The target is an archaeal AraC effector-binding domain-containing protein.

Target sequence: MVQLSISLSSLSSSDLLREPRFISFVQLYCGGTMEKIKVKKTKPMKVAYIEHVGPYDRIPWDEYMSRLFRWAKEHKVRPGFRGIGIYFDNPEQVSPEECRSEVAIQMKGDAQGSEGILVKELPEMEVATTRYKGPANQLGEIYRKIGGWMEENGYEWAGPSMEIYSRKPRVVKGEVIISITIQVPIKKK

Starting minibinder: SMTKEELIEKLQRVVDESDRLEKRSNGDDDDPDEGGKLFYIILALVRQILAMTDDFENRQRAR

Folding the sequences together gives this model.
């Protein structure tokens, strides 16, 4: 869902500049639309996945998604329709070349992994979650907002973040707009 | 190899084809094999385009 009816064009520029908290809020929503962060429990989910080590912007998604889709058809398991990115390291603290990630799809059915494809069940977990629609270059700011929200609410990180590509991306005026669900496993401090 | 602009044009064409297939299936909840395949292609194109941006790496995704 996109809150496009409220945009920067409906706000006075002098109000924006005089309200630091409001400027931070407007900057986030002007780069895209982020739903209110909420806590939920996830349902267990079986996934087929490929491990990656290296910069997150160099993950070969086209190769990995093609391999996952083909593997699922060959092994007669029904793939889910969404790609899932799972990110284990913070590039501000771990060299990008050493950052660990996984590219995954939900699977319906049972099969053992093969050809560099692994299978696991993501457990039930408590997550801070939000939906984001907008340019992908704003994701760092989204995660900073999630981190700030967690601090304000007494939560800490309890596992890798998950990005679920829940809706078809779009091209708007030459710009790619992603639609994702972000889930950060949490626990109380 | 394709330029970013050519990839965006290709992405737009694949998204349009995906929309056309969804309209033809008259709101069927389950994507046909072809519709599901287009979604994976769309996602792959998006990620390829995003890898060409300067700010992609500058984001925290974990603790």

Every structure here is a model, and every effect on binding comes from a computed assessment of the interface rather than an experiment.

Round 1 tries Gln60Phe in the binder's third helix, and predicted affinity is essentially unchanged. The glutamine only grazes target Asn90 and Pro91, and the phenylalanine only grazes target Tyr143, so neither seems to contribute much here.

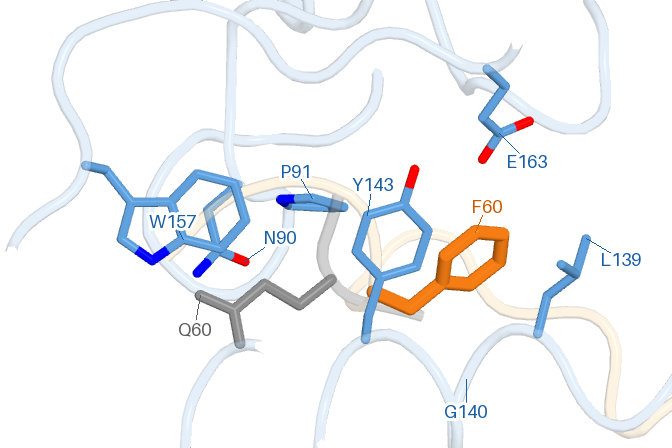
Gln60Phe near target Asn90, Pro91 and Tyr143, with the old side chain gray, the new one orange and target residues blue. Dashes in these pictures mark polar contacts in a single prediction; only those that persist from model to model count as bonds in the text.

Round 2, Glu22Trp + Ala62Thr, ranks far worse. Binder Glu22, in the first helix, forms a salt bridge with target Lys168, while Ala62 in the tail just brushes target Trp157. The variant cannot be placed reliably. Losing the charge pair is a plausible cause, but either mutation could be responsible.

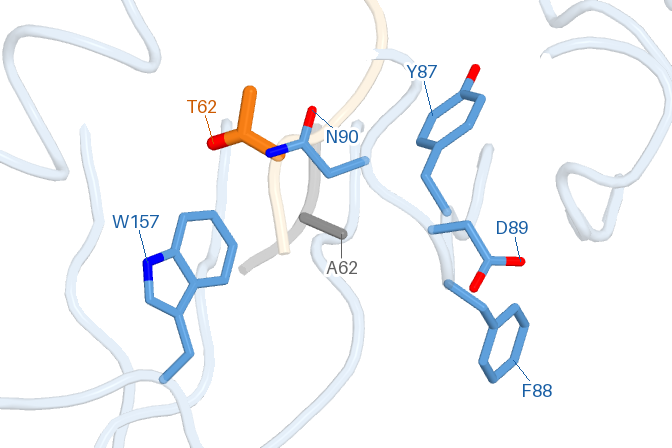
Ala62Thr, overlaid on the earlier design's pose, near target Asn90 and Trp157.

In round 3, Leu50Tyr is predicted to impair binding. This second-helix leucine rests against target Ala136. A larger, more polar ring may fit poorly there, though the variant's pose is too uncertain to tell.

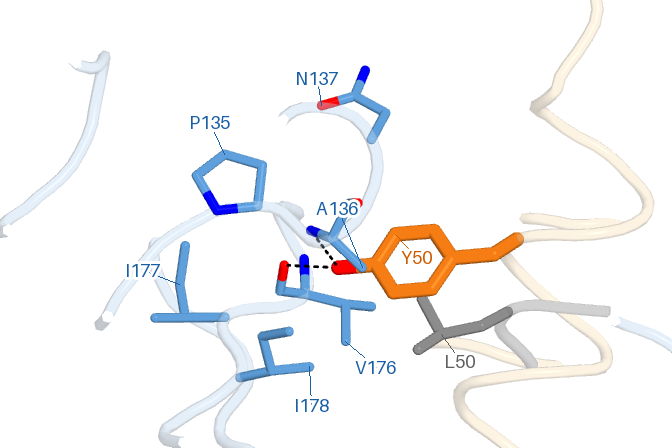
Leu50Tyr near target Ala136, Asn137 and Val176.

Round 4 makes Arg63Gln at the binder's C-terminus and ranks about level. Both residues lie against target Trp157, and a backbone hydrogen bond to target Asn90 disappears at no evident cost. The starting design stays in place.

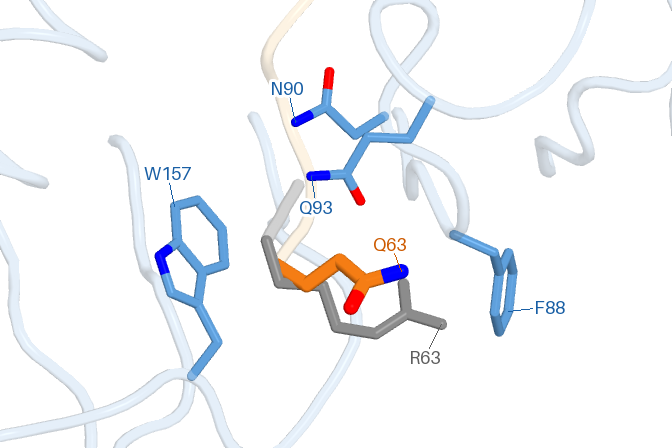
Arg63Gln near target Asn90 and Trp157.

With Arg47Glu in round 5, predicted affinity rises sharply, making this the best design so far. The second-helix arginine lies against target Trp61 and hydrogen-bonds to target Tyr87 and Tyr165. Glutamate gives up the Tyr87 bond, keeps the other contacts and also packs against Tyr165. Elsewhere, binder Ile8, Ala51 and Thr53 gain contacts with target Val176, Asp57 and Asn137, respectively, while binder Val46 loses target Val176.

Charge alone would argue against this mutation, since it puts a carboxylate near target Glu163. Perhaps the shorter side chain lets the binder seat better, outweighing the repulsion.

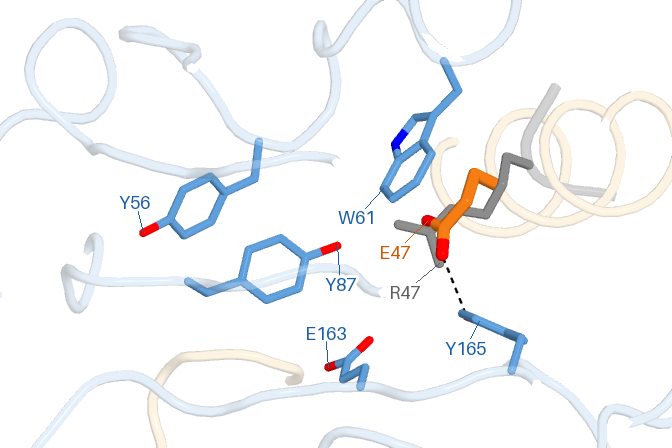
Arg47Glu among target Trp61, Tyr87, Glu163 and Tyr165.

Round 6 combines Phe56Arg + Arg63Tyr and is far inferior by the score. Binder Phe56, in the third helix, sits against target Tyr56 and Asp57, whereas arginine finds no lasting partner. Binder Arg63, which in this design hydrogen-bonds to target Tyr87, Asp89 and Asn90, becomes a tyrosine that contacts target Gly147 and Trp157 without those bonds. Either loss could matter.

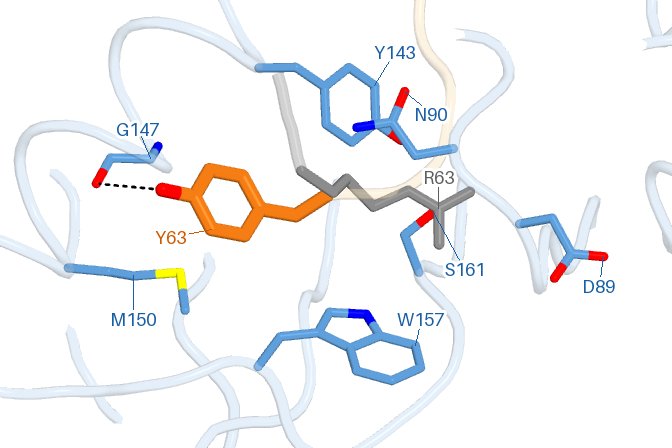
Arg63Tyr near target Asn90, Gly147 and Trp157.

Glu47Ala + Arg59Gly, in round 7, is expected to hurt badly. The mutations remove the side chain through which binder Glu47 meets target Trp61 and Tyr165. They also strip binder Arg59, which forms a salt bridge with target Glu163, hydrogen-bonds to target Tyr87 and lies along target Leu139 and Tyr143. Glycine may destabilize the third helix too. No trustworthy pose emerges, and the two effects cannot be separated.

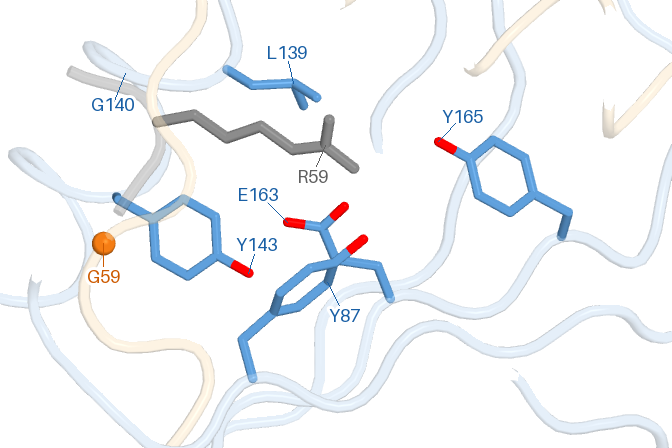
Arg59Gly, overlaid on the earlier design's pose, near target Tyr87, Tyr143 and Glu163.

Round 8 tests Glu22Tyr, and predicted affinity falls steeply. Tyrosine cannot replace the salt bridge to target Lys168, and the variant has no dependable pose. Together with round 2, this suggests that position 22 needs its negative charge, tolerates aromatic bulk poorly, or both.

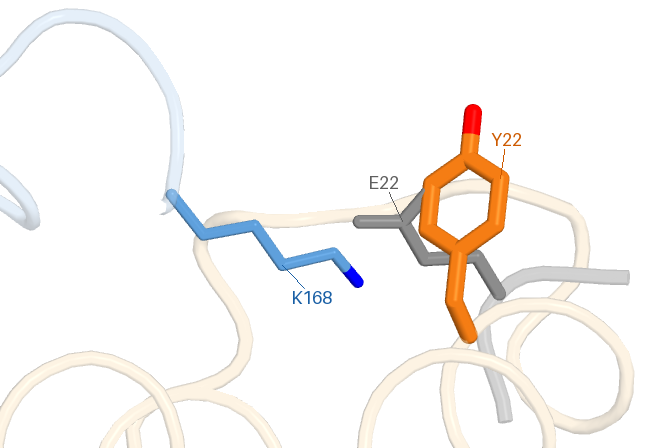
Glu22Tyr beside target Lys168.

In round 9, Gly36Leu is predicted to improve binding and is carried forward. The second-helix glycine hardly reaches target Phe69 and Phe81, while leucine nestles against both and against target Pro79. Covering this hydrophobic patch probably explains the gain, and leucine also favors a helix more than glycine does.

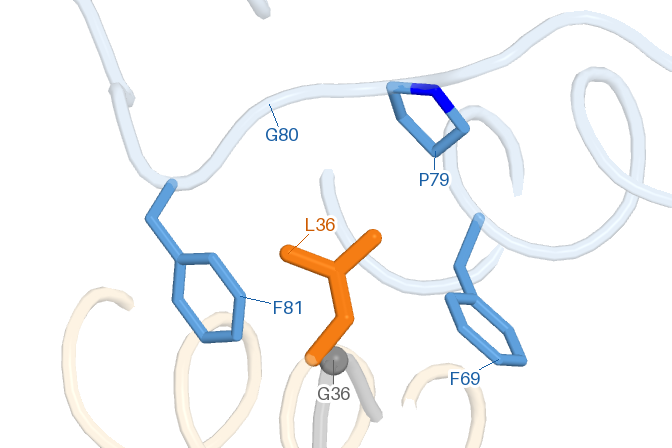
Gly36Leu near target Phe69, Pro79 and Phe81.

Round 10, Pro32Ile + Gln60Phe, ranks better and becomes the best design so far. Binder Pro32 has no persistent target contact, and isoleucine only skims target Arg78 and Phe81. Binder Gln60 by now touches target Tyr56 and Pro91, and phenylalanine adds target Tyr87. Binder Asp29 also gains a salt bridge with target Arg78.

Removing proline may settle the start of the second helix, and the new ring may suit its aromatic neighbors. Gln60Phe alone is neutral in round 1, but on a different background, so neither mutation can take sole credit.

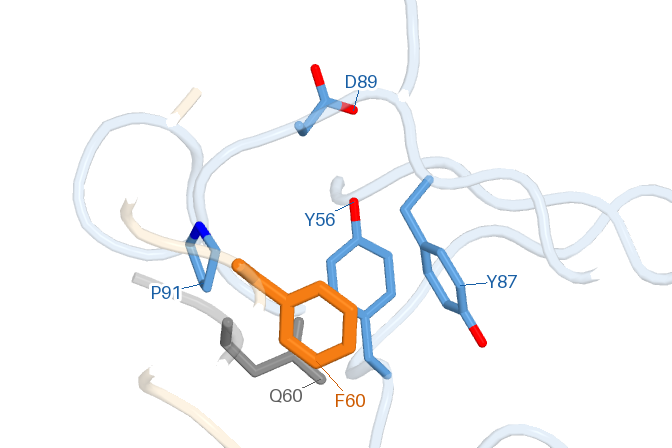
Gln60Phe near target Tyr56, Tyr87 and Pro91.

Asp19Asn in round 11 leaves predicted affinity about where it is. The first-helix aspartate forms salt bridges with target Lys168 and Arg170, while asparagine only hydrogen-bonds to Lys168. A neutral polar group apparently suffices here.

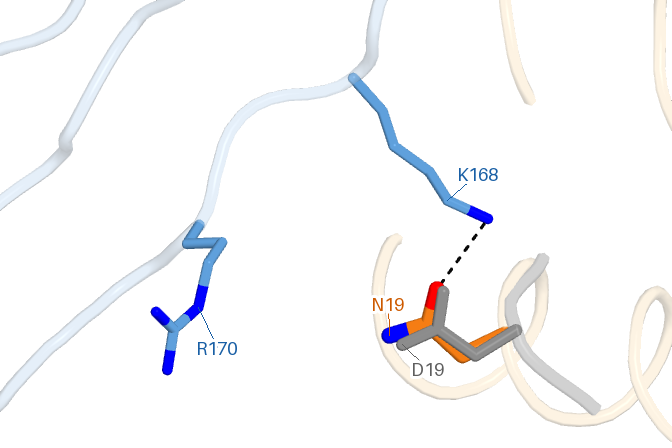
Asp19Asn beside target Lys168 and Arg170.

Round 12 tries Glu47Arg + Phe56Pro, which is inferior by the score. Arginine keeps the contacts with target Trp61 and Tyr165 and even adds a salt bridge to target Glu163. Proline loses the packing against target Tyr56 and Asp57 and may distort the third helix. Either could contribute, since round 5 already favors glutamate over arginine.

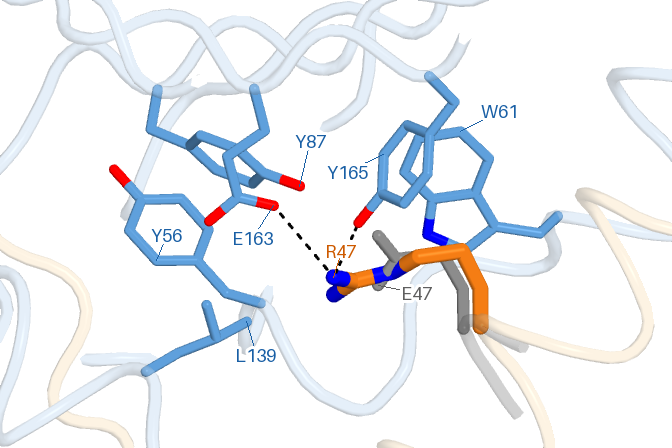
Glu47Arg among target Trp61, Glu163 and Tyr165.

In round 13, Leu36Lys makes little difference to the ranking. Lysine loses target Phe69 but still lies along target Pro79 and Phe81, and it hydrogen-bonds to the Pro79 backbone. Its long aliphatic stem plausibly stands in for leucine, which is retained.

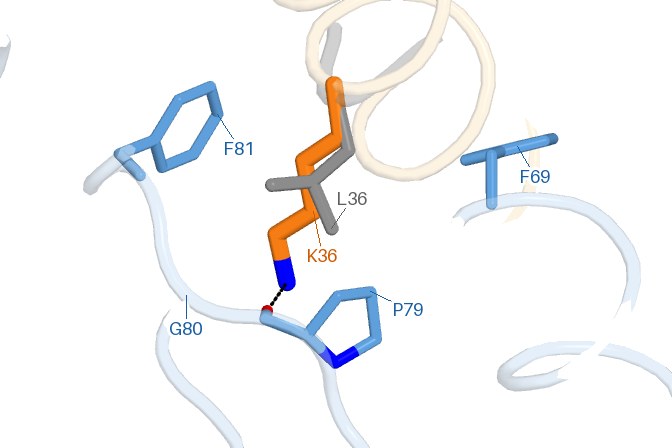
Leu36Lys near target Phe69, Pro79 and Phe81.

Round 14, Ile42Met in the second helix, is expected neither to help nor to hurt. Methionine keeps the contact with target Pro169 and also reaches target Lys168. Binder Leu43 meanwhile loses target Met65 and Gly83, so gains and losses may cancel.

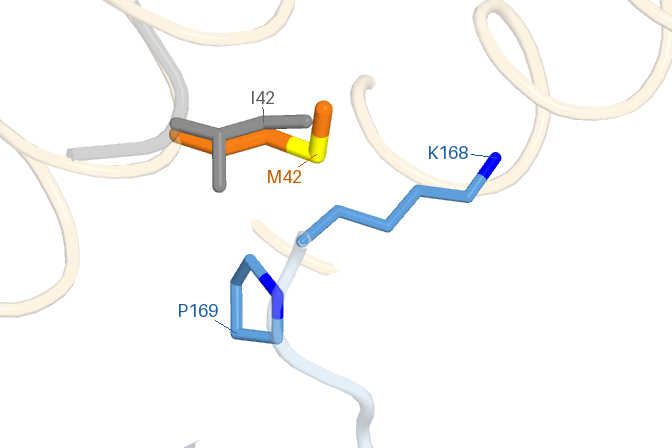
Ile42Met beside target Lys168 and Pro169.

Gly35Leu, in round 15, ranks about the same. Leucine rests on target Phe81, which the glycine scarcely touches. The contacts do not show why this brings no benefit, although binder Leu36 and Phe39 already engage that ring.

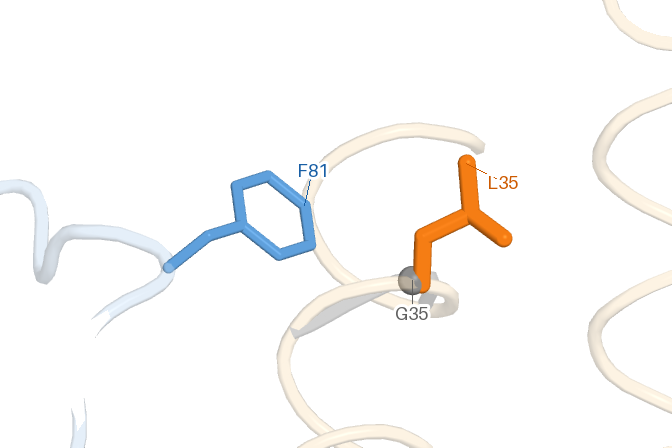
Gly35Leu beside target Phe81.

With Phe56Tyr in round 16, predicted affinity holds steady. The new ring preserves the packing against target Tyr56 and Asp57 and adds a hydrogen bond to the backbone of target Tyr56. The ring seems to matter more than the hydroxyl.

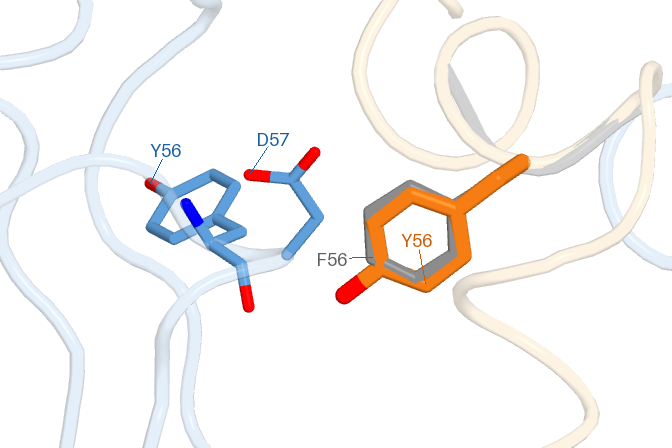
Binder Phe56Tyr beside target Tyr56 and Asp57.

Round 17 pairs Leu11Ile + Asp19Asn and is comparable by the score. In the first helix, isoleucine keeps target Val171 and Val176 but loses target Pro169. Asparagine again trades salt bridges for a hydrogen bond to target Lys168. Both conservative changes appear tolerated, and neither is kept.

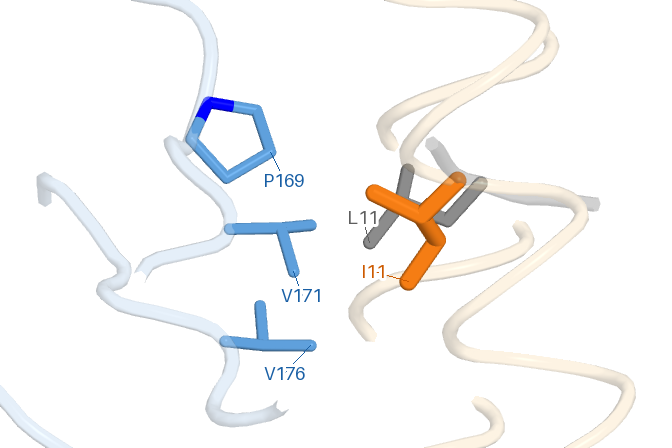
Leu11Ile near target Pro169, Val171 and Val176.

The best design overall is the one from round 10, carrying Pro32Ile + Gly36Leu + Arg47Glu + Gln60Phe. It ranks far better than the start, and its interface is modelled with confidence.

Final sequence: SMTKEELIEKLQRVVDESDRLEKRSNGDDDDIDEGLKLFYIILALVEQILAMTDDFENRFRAR

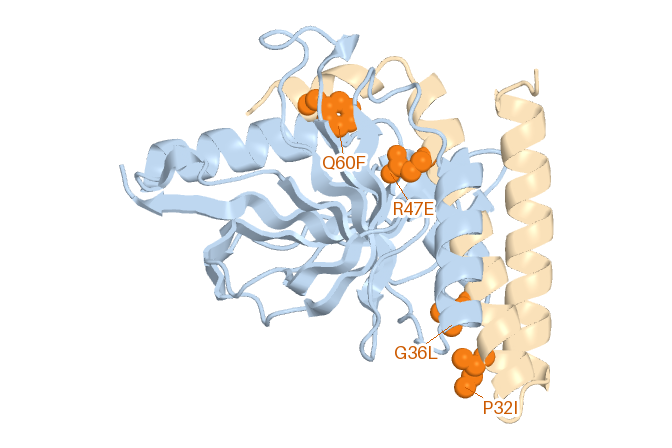
The final complex, with the target pale blue, the binder pale orange and the side chains that differ from the start as orange spheres.

For this target, the predictions favor a largely hydrophobic face on the binder's second helix. Binder Leu36, Phe39, Tyr40 and Leu43 cover target Met65, Phe69, Phe81 and Tyr165, though only position 36 is varied, with leucine and lysine doing similarly well and glycine worse. At binder position 47, glutamate is strongly preferred to arginine despite the nearby target Glu163.

In the third helix, the models favor phenylalanine or tyrosine at position 56 and accommodate phenylalanine at 60, with binder Arg59 pairing with target Glu163. In the first, they favor Glu22 opposite target Lys168, accept aspartate or asparagine at 19, and place aliphatic side chains against target Val171 and Val176.

The predictions argue against aromatics at binder position 22 and tyrosine at 50. From paired mutations only, they also discourage arginine or proline at 56 and trimming both 47 and 59. Extra contacts at 35 or 42 bring no predicted gain.